# A minibinder against a GntR-type protein from Bacteroidota

The target was a Bacteroidota protein containing a GntR-type helix-turn-helix domain. Its binding site combined helical surfaces with exposed loops, and the starting design was a helical minibinder of 75 residues. All structures and binding effects described here were predicted by computation, and none was measured.

Target sequence: MESKISYKVIYNTLKDQILKEAFPPGSMLPTEQTLAQKYSVSRPTIAKVYNQLQEEGFIKKTKGLGTVVIYQCKNTTYTFGLLLPGAGESEIFSIINDQLLKQSEIGRFNCLWEGATASSAEIRKTLIETCCESYINKKVDGIFFSPLERVPDAYNLNLKICAAIREANIPLILIDRDILTFPERSEFDVVCLDNFSAGCIMAKHLIDQGCNKLHFFYRPDSASSVDLRLSGVRETVLKHQYSFTENNIFCGNPEDLDFVRQMEIVPGKTGIVCANDSTAAVLMSSLDALGIKISSDILMCAYDDMKYSKHLKHSLTSYRQPCVEIANISIELLMRRLKDNNHIPITANLTGEIVIRESSQFL

Starting binder: MIFRKSKEEKRKFFAKHKEEILEAIFFLSDLQEEIIGKGDYDEDAERFVHNFFGDDAEEMKDDFWEYYEKEKKKR

Folding the sequences together gives this model.
């Protein structure tokens, strides 16, 4: 060592190491002699440092036994706001919300769940705005937000919500989707299903079952996750040397029989990938009304693996989302942001699992 | 404030949508009871009044609570 280090510098260094758990609770500090040699100071100087740390409750000196860190960093009870407008409308968000709340009951953090869901778009918009403002005013430590879909001007509302949270310097984790469409990326972390891979997997499954004509069916104003699923389906169909054009993409109301009738069906060769189970369930009823038989004329699959999907007239092949893992990783990313908010945006793409049922198997 | 509403806007919104607002409050309470066993209609209603009406809550409370108690009795 080329210079003598002061008593206060040594004290602050050790205190900081204890607070950061570089010396965790129950561990031993170096001997006073060892540390005196390290810092090139007298042993009495280190003894004064240790006495002060002991007086402040960080360590306990026991003659002949050494010096033990006794300070336990108190758990800071964080408060997180849940801004999940889909939680009452979709089992996926209900499962995610349930896991977040269960983790809060264990005592890792407190969750504020002040609503933000309603049946009408106008009420839902007002409730989410009110909820967001409440979390900002309460200065919550972080927010989990599932961006709105199927609401007029959802894009601009999502931008406003995220901008308000950013302006308040509150860490934000987006769940299920980004507020921008691929390839654009917001500045926020996102935890979601690997939707492109899920699109590929479901298209490959239908092709492996004998389909060579695939349609993709979704509802208007669907979230960006649906766009990624479509992209995966398109890539997979084209990679198998089959045709996939705009004539294979159906964006509309699955109850509209005239619209549904527009899908070209080649019996025994056509597969339909629906954007989610709820769309597939309605489409299944419409196809029945048109006399088109699942497992005979066409195969069908979808996403989410809802509780009702196995109980439909034809039990529905679906891609199960890893909802518990989505919640757990969202908590981990939020905790990381609380420690260091100066890293690049992270998208965590989580793997799901295909659940094969009657709707994707020819009789 | 990005989401601020005037007192008159809050009054008009509540008058127009009060039935649906209460249904949303009751639904949230029922969902919280189902998930974590902590549903409470009165607590969730008080939270809505505080959050939505804000500084206007004292002036608006009688209109809200009178209607709330009537609708709560129907459940």
């Amino acid at each position: 060592m080329e210079s003598k280090i002061s008593y206060k510098v040594i004290y602050n260094t050790l205190k900081d190491q204890i607070l950061k758990e570089a010396f965790p609770p129950g561990s031993m500090l170096p001997t006073e002699q060892t540390l005196a040699q390290k810092y090139s100071v007298s042993r009495p100087t280190i003894a004064k440092v240790y006495n002060q740390l002991q007086e402040e409750g960080f360590i306990k000196k026991t003659k002949g036994l050494g010096t033990v860190v006794i300070y336990q960093c108190k758990n800071t009870t964080y408060t997180f706001g849940l801004l999940l407008p889909g939680a009452g409308e979709s089992e996926i968000f209900s499962i995610i919300n349930d896991q977040l709340l269960k983790q809060s009951e264990i005592g890792r953090f407190n969750c504020l769940w002040e609503g933000a869901t309603a049946s009408s778009a106008e009420i839902r918009k007002t409730l989410i705005e009110t909820c967001c403002e409440s979390y900002i005013n309460k200065k919550v430590d972080g927010i989990f937000f599932s961006p709105l879909e199927r609401v007029p001007d959802a894009y601009n509302l999502n931008l406003k919500i995220c901008a308000a949270i950013r302006e308040a310097n509150i860490p934000l984790i987006l769940i299920d989707r980004d507020i921008l469409t691929f390839p654009e990326r917001s500045e926020f972390d996102v935890v979601c299903l690997d939707n492109f891979s899920a699109g590929c997997i479901m298209a490959k499954h239908l092709i492996d079952q004998g389909c060579n004509k695939l349609h993709f069916f979704y509802r208007p104003d669907s979230a960006s996750s649906v766009d990624l699923r479509l992209s995966g389906v398109r890539e997979t169909v084209l990679k198998h040397q089959y045709s996939f054009t705009e004539n294979n993409i159906f964006c509309g109301n699955p109850e509209d029989l005239d619209f549904v009738r527009q899908m070209e069906i080649v019996p025994g060769k056509t597969g339909i990938v629906c954007a989610n189970d709820s769309t597939a369930a309605v489409l299944m009823s419409s196809l029945d009304a048109l006399g088109i038989k699942i497992s005979s004329d066409i195969l069908m699959c979808a996403y989410d693996d809802m509780k009702y999907s196995k109980h439909l007239k034809h039990s529905l092949t679906s891609y199960r989302q890893p909802c518990v893992e989505i919640a757990n990783i969202s908590i981990e990313l939020l905790m990381r942001r609380l420690k260091d908010n100066n890293h690049i945006p992270i998208t965590a793409n989580l793997t799901g699992e295909i659940v094969i049922r009657e709707s994707s198997q020819f009789l | 404030m990005i989401f601020r509403k005037s007192k008159e806007e809050k009054r008009k919104f509540f008058a127009k949508h009060k039935e649906e607002i209460l249904e949303a409050i009751f639904f949230l309470s029922d969902l919280q009871e189902e998930i974590i066993g902590k549903g409470d209609y009165d607590e969730d209603a008080e939270r809505f009044v505080h959050n939505f009406f804000g500084d206007d809550a004292e002036e608006m409370k009688d209109d809200f609570w009178e209607y709330y108690e009537k609708e709560k009795k129907k459940r």

Each mutant was compared with the parent, meaning the highest-ranked design at that point. Mutations always refer to the binder.

## The helical surface and the edges of the site

The first mutant was Phe52Tyr + Asp63Glu. Phe52, in helix 2, rested against the target's Thr126, while Asp63, in helix 3, made no lasting contact. The ranking was essentially unchanged, and the parent was kept. Tyr52 reached target Thr130 as well, and binder residues 13 and 21 gained contacts, without evident benefit.

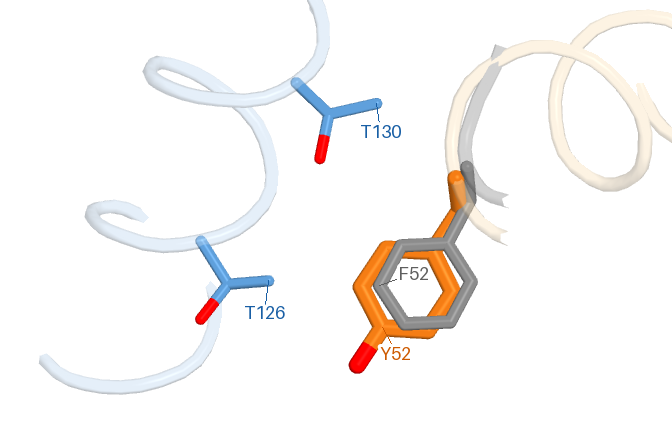
Phe52Tyr beside target Thr126 and Thr130, with the old side chain gray, the new one orange and target residues blue. These views use one predicted model apiece and draw its polar contacts as dashes; the text goes by what most predictions agree on, which may be fewer bonds.

Phe3His + Glu20Pro + Ala24Glu altered the N-terminal loop and helix 1. Phe3 lay among target Glu129, Cys132, Glu133, Lys160 and Ile161; Glu20 touched Ile123, and Ala24 grazed Thr117 and Leu127. This mutant ranked lower and could not be placed reliably on the target. A more polar ring, a helix-breaking proline or a crowded charge could each have been responsible.

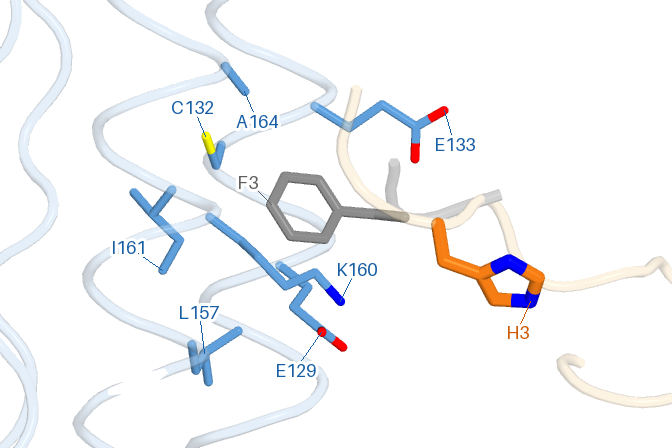
Phe3His with nearby target residues, including Cys132, Lys160 and Ile161.

In His17Ala + Phe48Asn, the original rings contacted target Ile123 and Leu127, respectively. The pair was expected to hurt binding severely. No dependable binding mode emerged, perhaps because smaller side chains left these aliphatic residues uncovered.

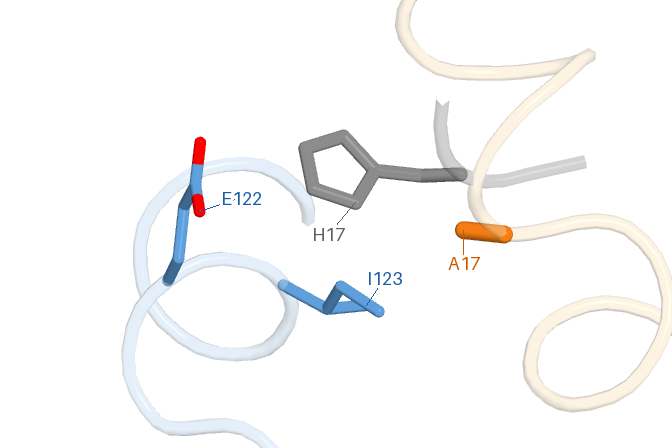
His17Ala near target Glu122 and Ile123.

Lys5His + Gln32Val replaced a loop lysine that brushed target Thr126 and a helix 1 glutamine that hydrogen-bonded to the backbone of target Trp113. It ranked below the parent, and its position was uncertain. Valine's side chain cannot form that bond, a plausible cost, although Lys5His may have contributed.

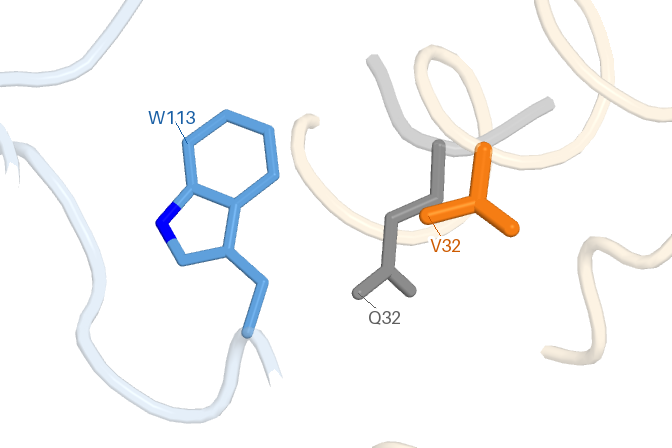
Gln32Val next to target Trp113.

Lys5Glu + Ala24Gly + Lys38His revisited the lightly engaged Lys5 and Ala24, and also changed Lys38, which formed a salt bridge with target Glu105. The ranking fell steeply. With no trustworthy complex to inspect, the lost positive charges and glycine's tendency to loosen helices both remained possible explanations.

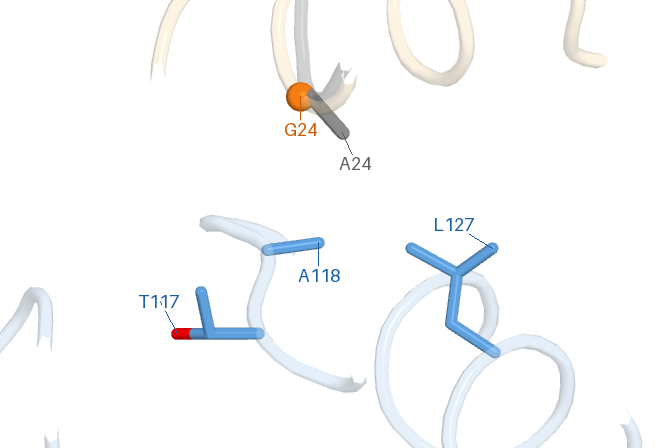
Ala24Gly near target Thr117, Ala118 and Leu127, with the mutant superimposed on the parent's pose.

## Around the target's Trp113 loop

Ile21Leu + Leu28His + Asp44Asn came next. Of the original residues, only Leu28, in helix 1, consistently touched the target, at Trp113 and Glu114. This mutant ranked far higher and became the parent, carrying all three mutations forward.

His28 kept those contacts, reached Gly115, and hydrogen-bonded to the backbones of Trp113 and Gly115. Leu21 met target Ile123, while Asn44 stayed out of contact. Elsewhere, binder His17 and Leu31 gained contacts and Asn51 lost its hydrogen bond to target Glu114. Histidine probably suited the loop because it can both lie against it and satisfy exposed backbone groups, but its contribution was not isolated.

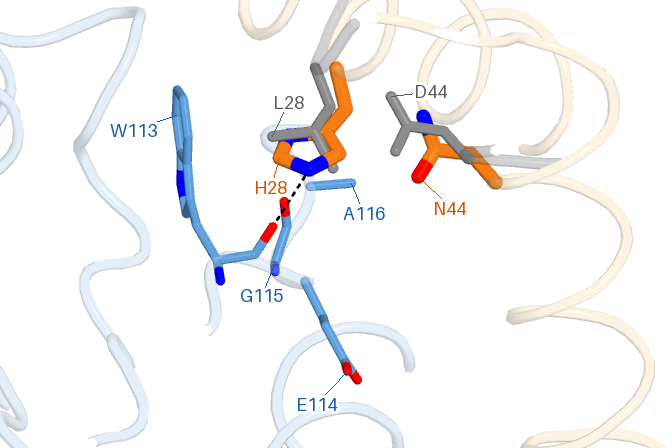
Leu28His and Asp44Asn, shown with target Trp113, Glu114, Gly115 and Ala116.

Ile36Leu + Phe52Tyr changed side chains that leaned on target Leu101 and Thr126, respectively. The combination was expected to help, and both mutations passed into a new parent. Leu36 now met Trp113, while Tyr52 stayed on Thr126. Binder Arg47 and Asn51 gained hydrogen bonds to target Glu114, though His28 lost its bond to Gly115. Since Phe52Tyr had appeared in an earlier, neutral mutant, Leu36 or the changed background may have made the difference.

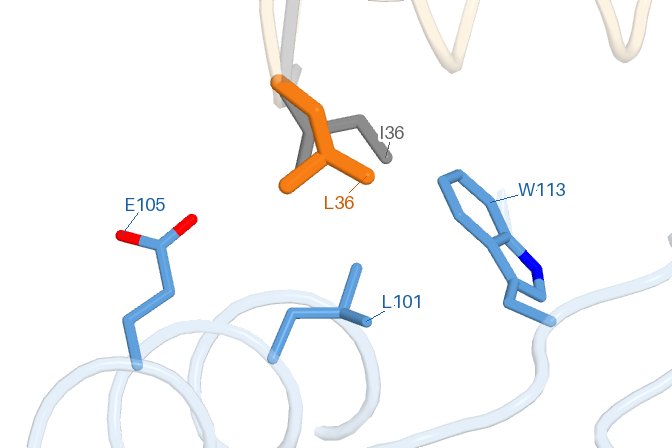
Ile36Leu among target Leu101, Glu105 and Trp113.

In Leu31Glu + Met60Glu, the helix 1 leucine had touched target Gly88 and Trp113, whereas the helix 3 methionine had no regular target partner. The mutant ranked lower. Glu31 retained only Trp113, and binder Phe27 and Ile35 lost contact with Gly88 and Asp98, respectively. A carboxylate was probably ill suited to this packed spot, although Met60Glu might also have disturbed the binder's fold.

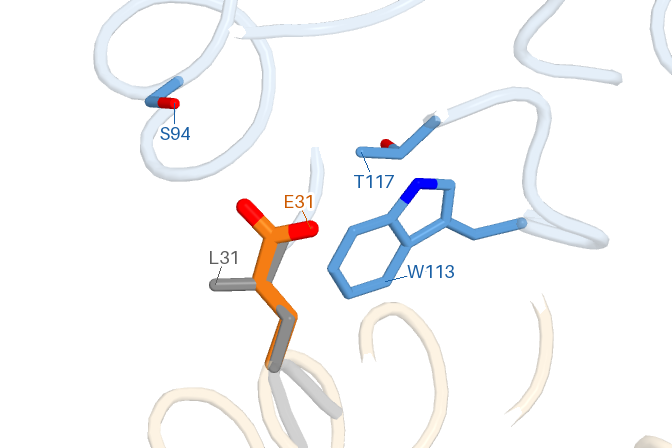
Leu31Glu with target Ser94, Trp113 and Thr117, the parent binder being superimposed on the mutant's pose.

Phe27Asp, made alone, replaced a helix 1 ring that spanned target Gly88 and Thr117. It was expected to hurt. Asp27 made no persistent contact, binder Leu31 lost Gly88, and Arg47 lost its hydrogen bond to the Glu114 backbone. The short, charged side chain apparently could not bridge the two loops as phenylalanine had.

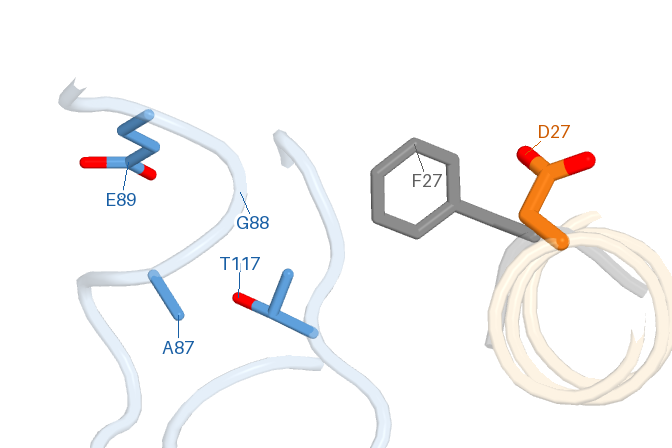
Phe27Asp beside target Ala87, Gly88, Glu89 and Thr117.

His28Gly + Phe48Leu changed the histidine bonded to the target's Trp113 backbone and the helix 2 ring against Leu127. The mutant ranked far below the parent, with no well-defined placement. Glycine offers neither histidine's surface nor its side-chain hydrogen bonding, and leucine may have fitted Leu127 less well. Both replacements of Phe48 accompanied large losses, but neither was tested alone.

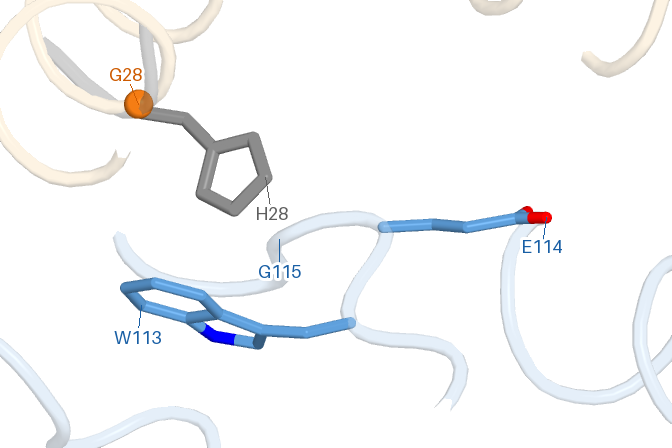
His28Gly by target Trp113, Glu114 and Gly115, with the mutant overlaid on the parent's pose.

## The flanking contacts and helix 2

Phe13Gln altered a helix 1 ring that covered target Glu122, Ile123 and Thr126. This single mutation was expected to hurt greatly. Gln13 hydrogen-bonded to Thr126, and the binder's Met1 backbone bonded to Glu133, but the ring's packing was gone. Broad nonpolar contact seemed to be worth more here than the added hydrogen bonds.

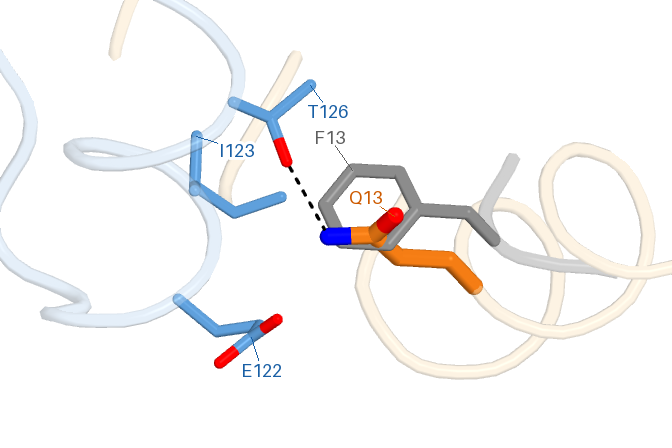
Phe13Gln facing target Glu122, Ile123 and Thr126.

Ile35Gly + Arg47Asn involved both contacting helices. Ile35 sat against target Asp98 and Trp113, while Arg47 held Glu114 through packing, a salt bridge and a hydrogen bond to its backbone. A large drop in rank followed. Gly35 only skimmed Asp98, Asn47 had no stable partner, and binder Leu31 lost Gly88. Lost hydrophobic bulk, lost charge pairing or both probably accounted for it.

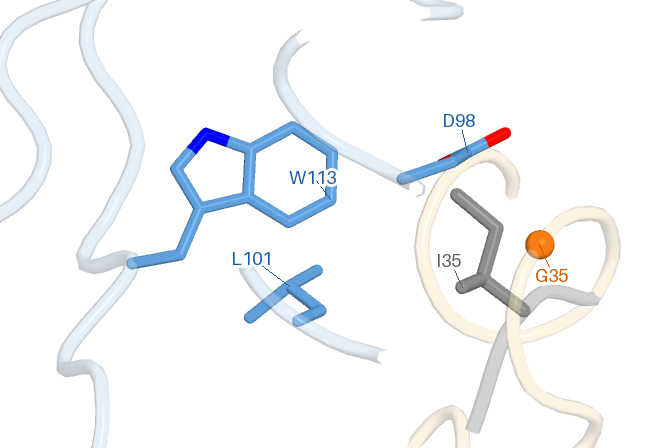
Ile35Gly near target Asp98, Leu101 and Trp113.

Val49Leu changed a helix 2 residue with no sustained target contact. It ranked higher and was adopted into the parent. Leu49 did not engage the target either, so the contacts did not explain the gain. Leucine's greater helix propensity or better internal packing might have steadied the binder.

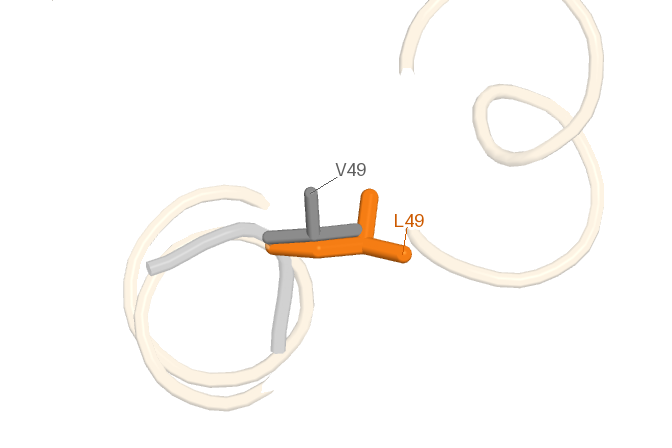
Val49Leu, with no target residue close enough to be drawn.

Phe3Gln + Arg47Gly replaced the ring lodged beside target Cys132 and Ile161 and the arginine paired with Glu114. The mutant ranked much lower, and its binding mode was unresolved. The result agreed with earlier losses involving each position, although neither was ever varied alone.

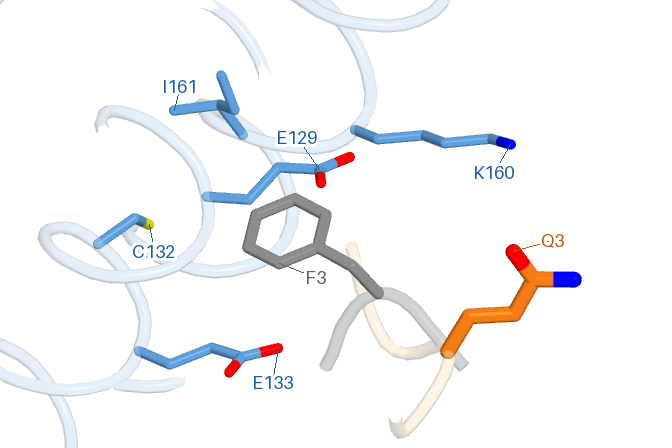
Phe3Gln amid target Glu129, Cys132, Glu133, Lys160 and Ile161.

## The interface as a whole

The best design carried Ile21Leu + Leu28His + Ile36Leu + Asp44Asn + Val49Leu + Phe52Tyr. It ranked far above the start, and its interface was predicted with confidence. In this model, Leu36 lay against target Leu101 rather than Trp113.

Final binder: MIFRKSKEEKRKFFAKHKEELLEAIFFHSDLQEEILGKGDYDENAERFLHNYFGDDAEEMKDDFWEYYEKEKKKR

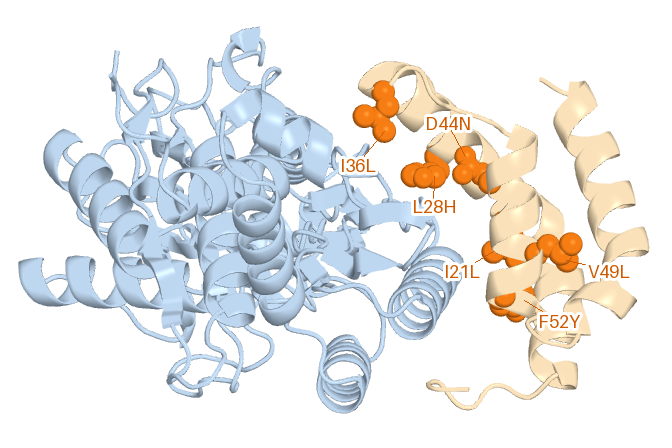
The final complex, with the target pale blue, the binder pale orange and side chains that differ from the start as orange spheres.

The predictions favored large nonpolar side chains at binder positions 13 and 27, with phenylalanine covering target Ile123 and Thr126 from the first and Gly88 and Thr117 from the second. These preferences rested on single mutations, as did that for leucine at 49, away from the target.

Combined mutations supported, less directly, Phe3 beside target Cys132 and Ile161, Phe48 against Leu127, and aliphatic residues at 21, 31, 35 and 36. Around target Trp113 and Glu114, the favored designs used polar groups with specific partners: His28 and Gln32 for the Trp113 backbone, and Arg47 and Asn51 for Glu114. The predictions argued against trading contacting rings for smaller polar groups, putting acidic residues at 27 or 31, and introducing glycine or proline into the contacting helices.